# A helical minibinder against a DUF29 protein

An exposed tryptophan sat near one end of the binding site on this DUF29 domain-containing protein from Acetobacteraceae, at the head of a mostly helical surface that mixed hydrophobic patches with charged side chains. The structures and effects described here came from computational prediction and may not match real binding.

Target sequence: MPDDLWRTDTYTWSLQQADRLRRLRAGERVNDLDWENVIEEIESVGRSQLEAARSLLVQSVLHLMKCRAWPGHPATRKWRVDAADFLIQAQEAYRPSMAQVIDLPGALAYARKRLPWQRFTTPPQPLPEGGAIPLDALANPDFTIEDLEAALFTPA

Starting binder: MMTLKELMSEQLKILAEIKGLLPKIMEILDQPNANIPKIEEYMKQVSKKRAEYDKLYDEFDEKDLEE

Structure prediction before any mutation:
Amino acid sequence: MPDDLWRTDTYTWSLQQADRLRRLRAGERVNDLDWENVIEEIESVGRSQLEAARSLLVQSVLHLMKCRAWPGHPATRKWRVDAADFLIQAQEAYRPSMAQVIDLPGALAYARKRLPWQRFTTPPQPLPEGGAIPLDALANPDFTIEDLEAALFTPA
Amino acid sequence: MMTLKELMSEQLKILAEIKGLLPKIMEILDQPNANIPKIEEYMKQVSKKRAEYDKLYDEFDEKDLEE
Repeated sequence: MPDDLWRTDTYTWSLQQADRLRRLRAGERVNDLDWENVIEEIESVGRSQLEAARSLLVQSVLHLMKCRAWPGHPATRKWRVDAADFLIQAQEAYRPSMAQVIDLPGALAYARKRLPWQRFTTPPQPLPEGGAIPLDALANPDFTIEDLEAALFTPA
Repeated sequence: MMTLKELMSEQLKILAEIKGLLPKIMEILDQPNANIPKIEEYMKQVSKKRAEYDKLYDEFDEKDLEE
């Protein structure tokens, strides 16, 4: 708790500091600092943290989709290892304040949109359409790649 | 040649460097006689790291198309 918020919750920290900067700018007599640039970078660091977690999760999902769509492909074992690694990195990048702003349905939709861009010689196996990315994939460090696979591909 | 995992890891590394610089700027601004030239020195470093980060993000999108 005495640790700097920027280390433990960069997203919340960035919002609070941007607000503080706007109040400081409004109260200053002399404005010789590039306030807009400083405020923009403060806000951007929070957005960058959020996007990093989302992007890592998208890659985990996409690699699981490749494994399922092309189960005979020689890279499938590598894709599965990579999917697990991406999930772990997404969990490390995740911060609890993101729960209210991270777009998990959008992340899934993006992964589904990207899957046909794979240019393999065999056509993909069809994928189940009823799955979802649960918030626990990010918020629960005990959530495994097998749990993610079940959430994506086992119809409710 | 850098793999997708290595690109994303480099992205996080650069982000951590930016995160280390921004609180120093906020500390200076908390002082009554904020040293504006020092803030500008830190912001030059931040801008350089942000440019590196943005280039990786763009390159990352292109590599996704190739995987």

The 67-residue binder laid two helices along the site. Its first ran from target F86 past V45 to that tryptophan, W13, and its second returned past target L33 and E41 toward R114. Each mutant was compared with the parent sequence, meaning the best design up to that point.

## The first helix and the target's L33 loop

When L4P+L22M+D30L was introduced, predicted binding declined sharply. Binder L4 had rested on target Q59 and F86, L22 on W13, E41, I42 and V45, and D30 had formed a salt bridge with R20. The mutant could not be placed reliably. Proline may have disturbed the helix, but no edit was isolated.

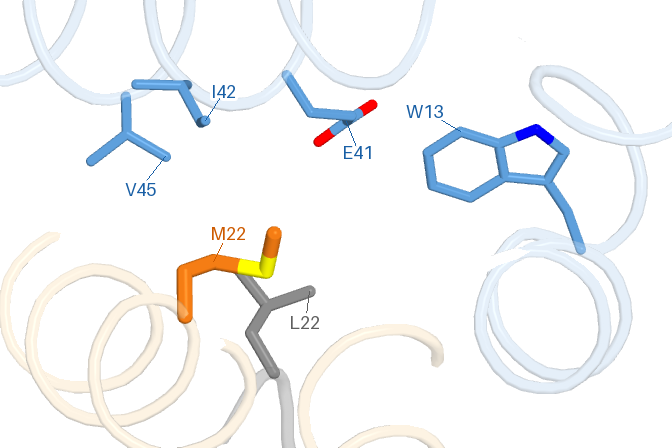
L22M beside target W13, E41, I42 and V45, with the old side chain gray, the new one orange and target residues blue. Dashes in these pictures mark polar contacts in a single prediction; the discussion ignores those that don't recur across predictions.

With L29I in the binder, predicted affinity held steady. The leucine had only grazed target L21, L33 and W35, whereas isoleucine settled against L21 and L33, and binder A34 reached target V30. The closer fit was apparently worth little, and the parent sequence stayed.

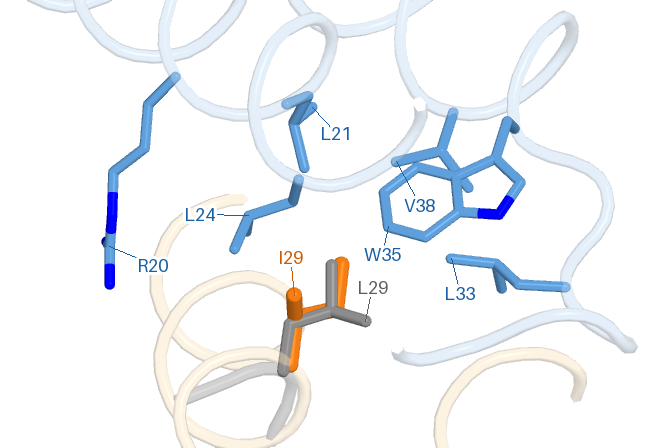
L29I among target L21, L24, L33 and W35.

## The R114 end and the central surface

The prediction for D64S was a large gain. The binder's aspartate had hydrogen-bonded to target Q59 and paired with R114, while serine kept just a hydrogen bond to R114. Binder L15 gained contact with target V45, Y57 with E51, and L65 with R114, although L4 and M8 left Q59. The small, neutral side chain may have let the helices seat better. This became the parent sequence.

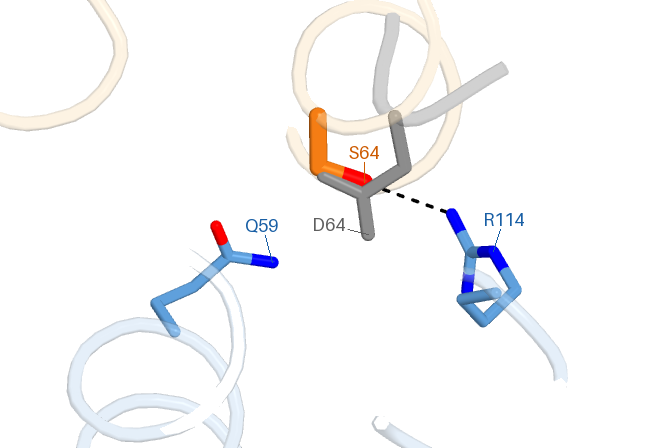
D64S with target Q59 and R114.

Introduced into the binder, L12F gave a poorer predicted affinity and was dropped. Leucine had scarcely reached target A52. The ring pressed on A52 and L56, but binder L15 lost target Q49, suggesting that the added bulk displaced neighboring packing.

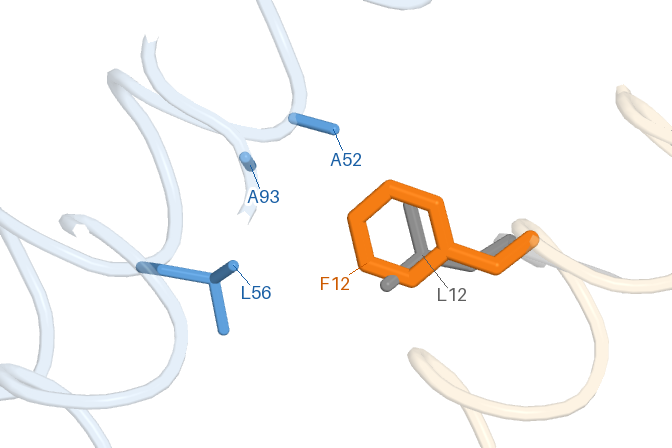
L12F facing target A52, L56 and A93.

## The tryptophans and the ends of the site

Mutant K19T+L29I+I36V had a higher predicted affinity and became the parent sequence. Binder K19 had lain against target W6, T10 and V45, hydrogen-bonding to T10, while threonine touched only W6. Binder I29 and V36 both retained target L33, and target V30 exchanged its contact with position 36 for one with binder A34. L29I alone had been neutral, hinting at the other edits, though fewer contacts did not explain a gain.

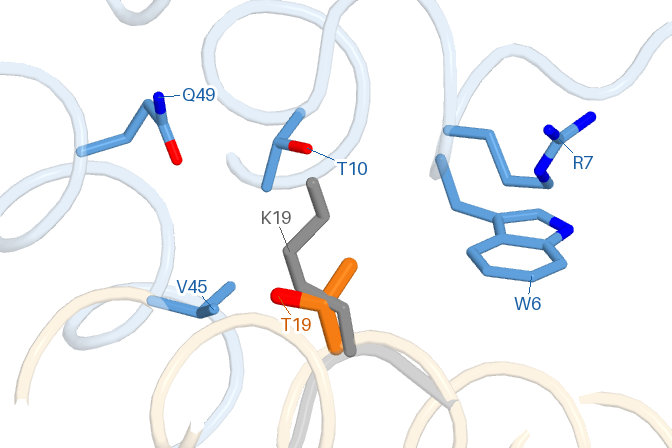
K19T near target W6, T10, V45 and Q49.

When L15V+T19E+L65F entered the parent sequence, modelled binding fell steeply, and the edits were discarded. Binder L15 had covered target V45, S48 and Q49, but valine reached only Q49. Binder E19 touched target V45 instead of W6, while F65 retained R114 and W117. Lost central packing and a charge against valine were both plausible costs.

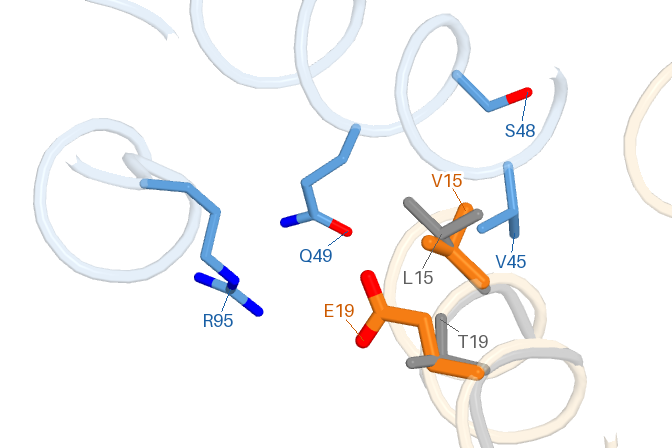
T19E and L15V near target V45, S48, Q49 and R95, with the old binder laid onto the new pose.

With G20A, expected affinity stayed level. The new methyl group met target W6, which glycine had hardly approached, while binder K5 lost its packing against target D82. Alanine seemed merely tolerated and was not kept.

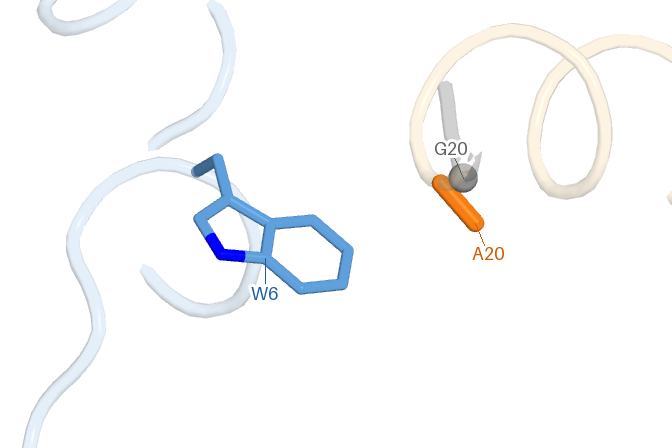
G20A beside target W6.

The prediction for I39V+L65Q+E67I was essentially no change, so the parent sequence stood. Binder V39 still met target L33, Q65 kept R114 but released W117, and position 67 remained peripheral. Binder M8 and I29 gained some packing, so the W117 contact was either dispensable or compensated.

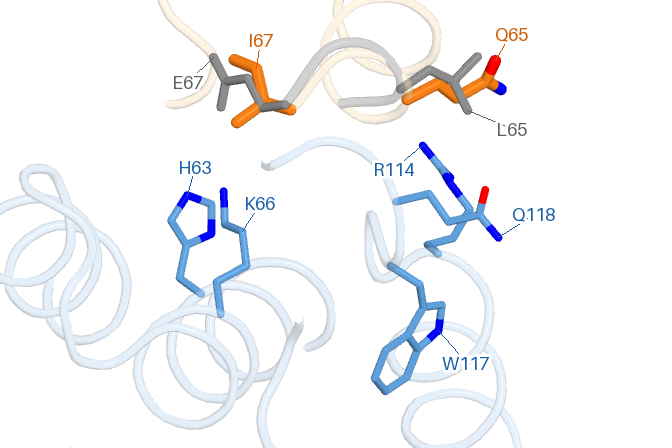
E67I and L65Q near target K66, R114, W117 and Q118.

## The middle of the two helices

Introduced together, L15A+V36L severely compromised predicted affinity and were rejected. Binder L36 spread from target L33 onto V30 and D32, but A15 made no lasting contact where leucine had covered V45, S48 and Q49. Binder Y57 also lost target E51. Both mutants that shortened L15 had fared badly, suggesting that its reach mattered, though neither tested it alone.

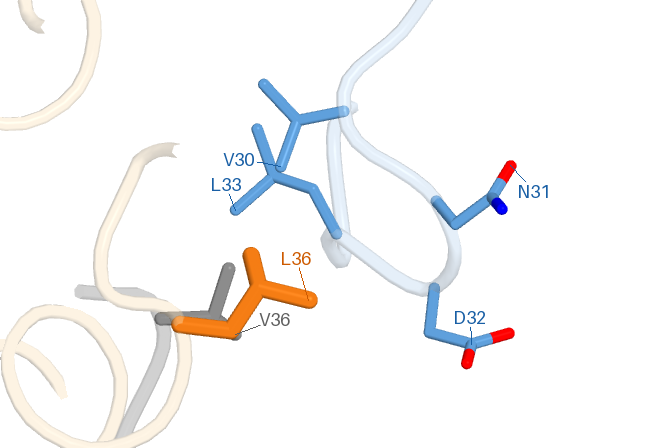
V36L against target V30, N31, D32 and L33.

Mutant E40V+M43V+Y53F was also far lower in predicted affinity and was set aside. Binder M43 had spanned target N37, V38 and E41, whereas valine met only E41. Binder F53 kept target S48, and position 40 lost its faint touch on D32. Binder L15 and L22 shed packing too, so shortening the methionine may have loosened the center.

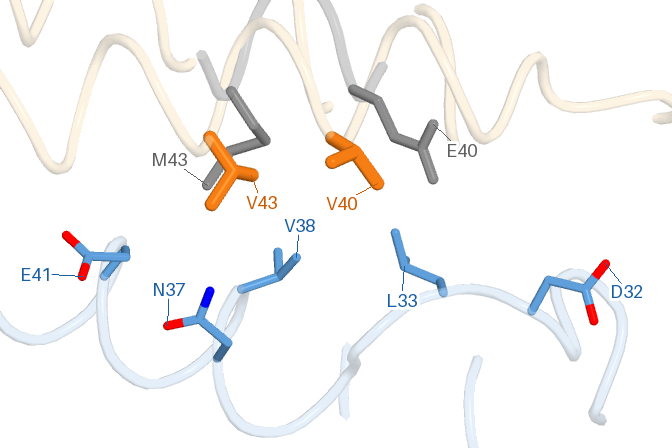
M43V and E40V near target D32, N37, V38 and E41.

## Both flanks of the site

When L22F+D30L+D61N was introduced, predicted binding held steady, and nothing was carried forward. Binder F22 kept target W13, E41 and I42 but lost V45. Binder L30 traded the salt bridge to target R20 for packing on L24 and a backbone hydrogen bond to R29, while N61, like the aspartate, barely reached R114. D30L was therefore tolerable in this setting, shifting suspicion in the first mutant toward its companions.

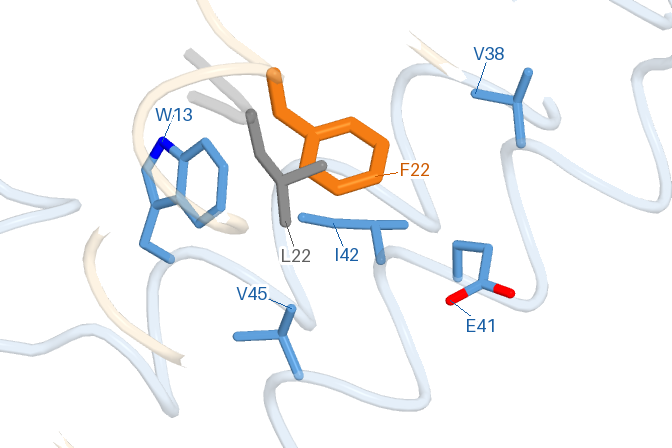
L22F among target W13, E41, I42 and V45.

With P23V+D61E, predicted affinity rose, and this became the parent sequence. Binder V23 covered target W6 and W13 as proline had, and probably suited a helix better. Glutamate, one methylene longer than aspartate, formed a salt bridge and a backbone hydrogen bond with target R114 and a hydrogen bond with Y110, despite the nearby negative charge of E51. Either edit could have contributed.

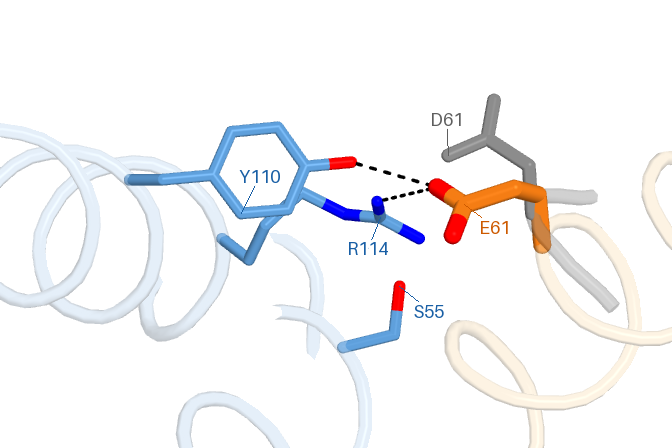
D61E with target S55, Y110 and R114.

The prediction for V23K+I29L was no real change, and the parent sequence remained. Binder K23 kept target W6 but lost W13, which binder L22 picked up. Binder L29 only brushed the target, giving up isoleucine's L33 packing and backbone hydrogen bond to R29. Again, the choice between these isomers seemed to matter little.

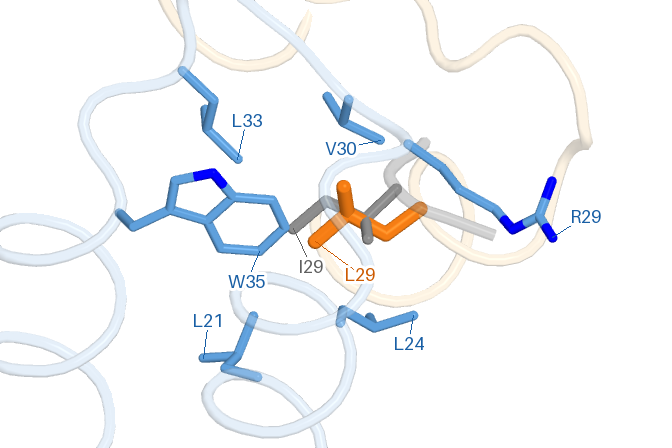
I29L near target L21, R29, L33 and W35.

Introduced into the binder, V23P+V36Q+E67L weakened predicted affinity and was not retained. Binder P23 still covered both target tryptophans, and L67 kept a backbone hydrogen bond to target K66. Binder Q36 pressed onto target D32 and L33, which valine had only skimmed, while binder I29 lost L33 and A34 lost V30. Crowding at the loop or the returning proline could have been responsible.

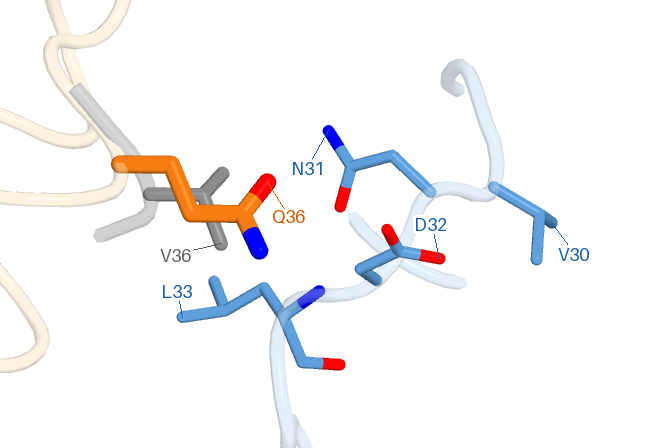
V36Q beside target V30, N31, D32 and L33.

Mutant I29Y+V36L had a lower predicted affinity and was discarded. The binder's tyrosine lay on target L21 and W35, abandoning L33 and the backbone bond to R29. Binder L36 barely met target D32, and A34 again lost V30. The bulkier pair may have pushed the loop away.

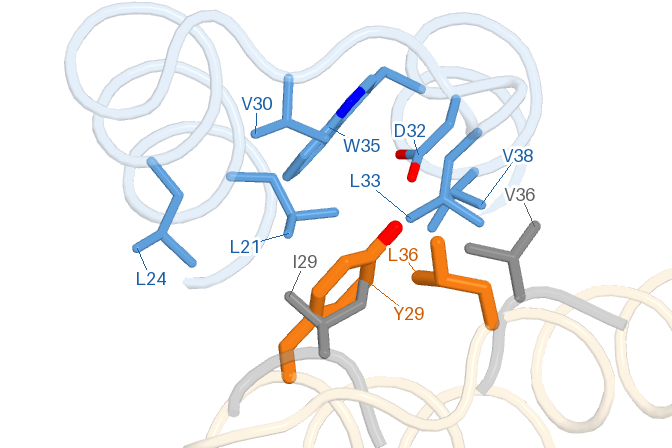
I29Y and V36L among target L21, V30, D32, L33 and W35.

When L4Q+E61F was introduced, predicted binding dropped sharply, and the parent sequence stood. Binder Q4 retained target F86 and added a hydrogen bond to Q59. Binder F61 merely grazed target Y110, forfeiting all of glutamate's polar bonds, and Y57 lost its bond to target E51. Losing that network probably hurt, though a polar residue against F86 may also have.

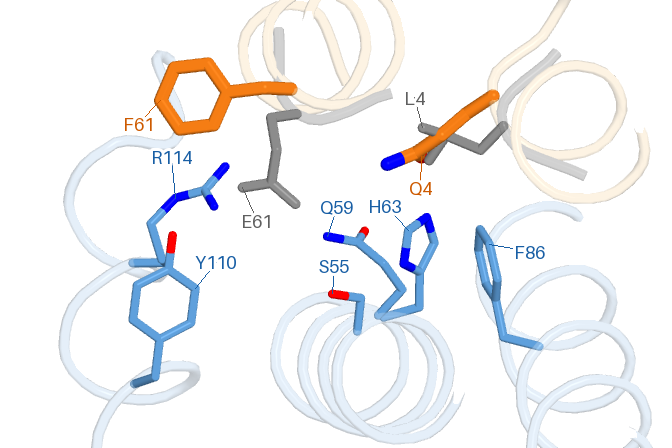
E61F and L4Q near target Q59, F86, Y110 and R114.

## The whole interface

The best design carried K19T+P23V+L29I+I36V+D61E+D64S. It was predicted to bind far better than the starting binder, with a confidently modelled interface.

Final binder: MMTLKELMSEQLKILAEITGLLVKIMEIIDQPNANVPKIEEYMKQVSKKRAEYDKLYDEFEEKSLEE

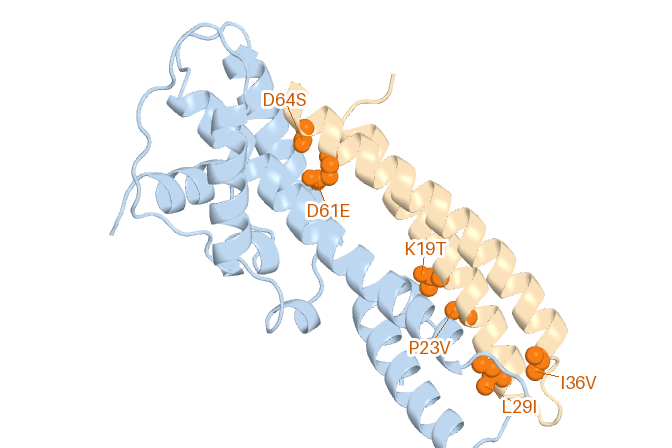
The final complex, with the target pale blue, the binder pale orange and side chains that differ from the start as orange spheres.

The predictions favored long hydrophobic side chains through the center: binder L15 by target S48, L22 over I42 and V45, and M43 across N37, V38 and E41. Binder T19 and V23 suited target W6 and W13, and L4 covered F86. The salt bridges from binder K5 to target D82 and D85, and from R50 to E41, persisted but were never tested by an edit.

Beside target R114, the predictions favored serine at binder position 64, the only gain traced to a single edit, and glutamate at 61. Near target L33, they favored leucine or isoleucine at binder 29 and valine at 36. They disfavored phenylalanine at 12 and, on evidence from combined edits only, shortening 15 or 43, enlarging 29 or 36, phenylalanine at 61, proline or glutamine at 4, and proline at 23.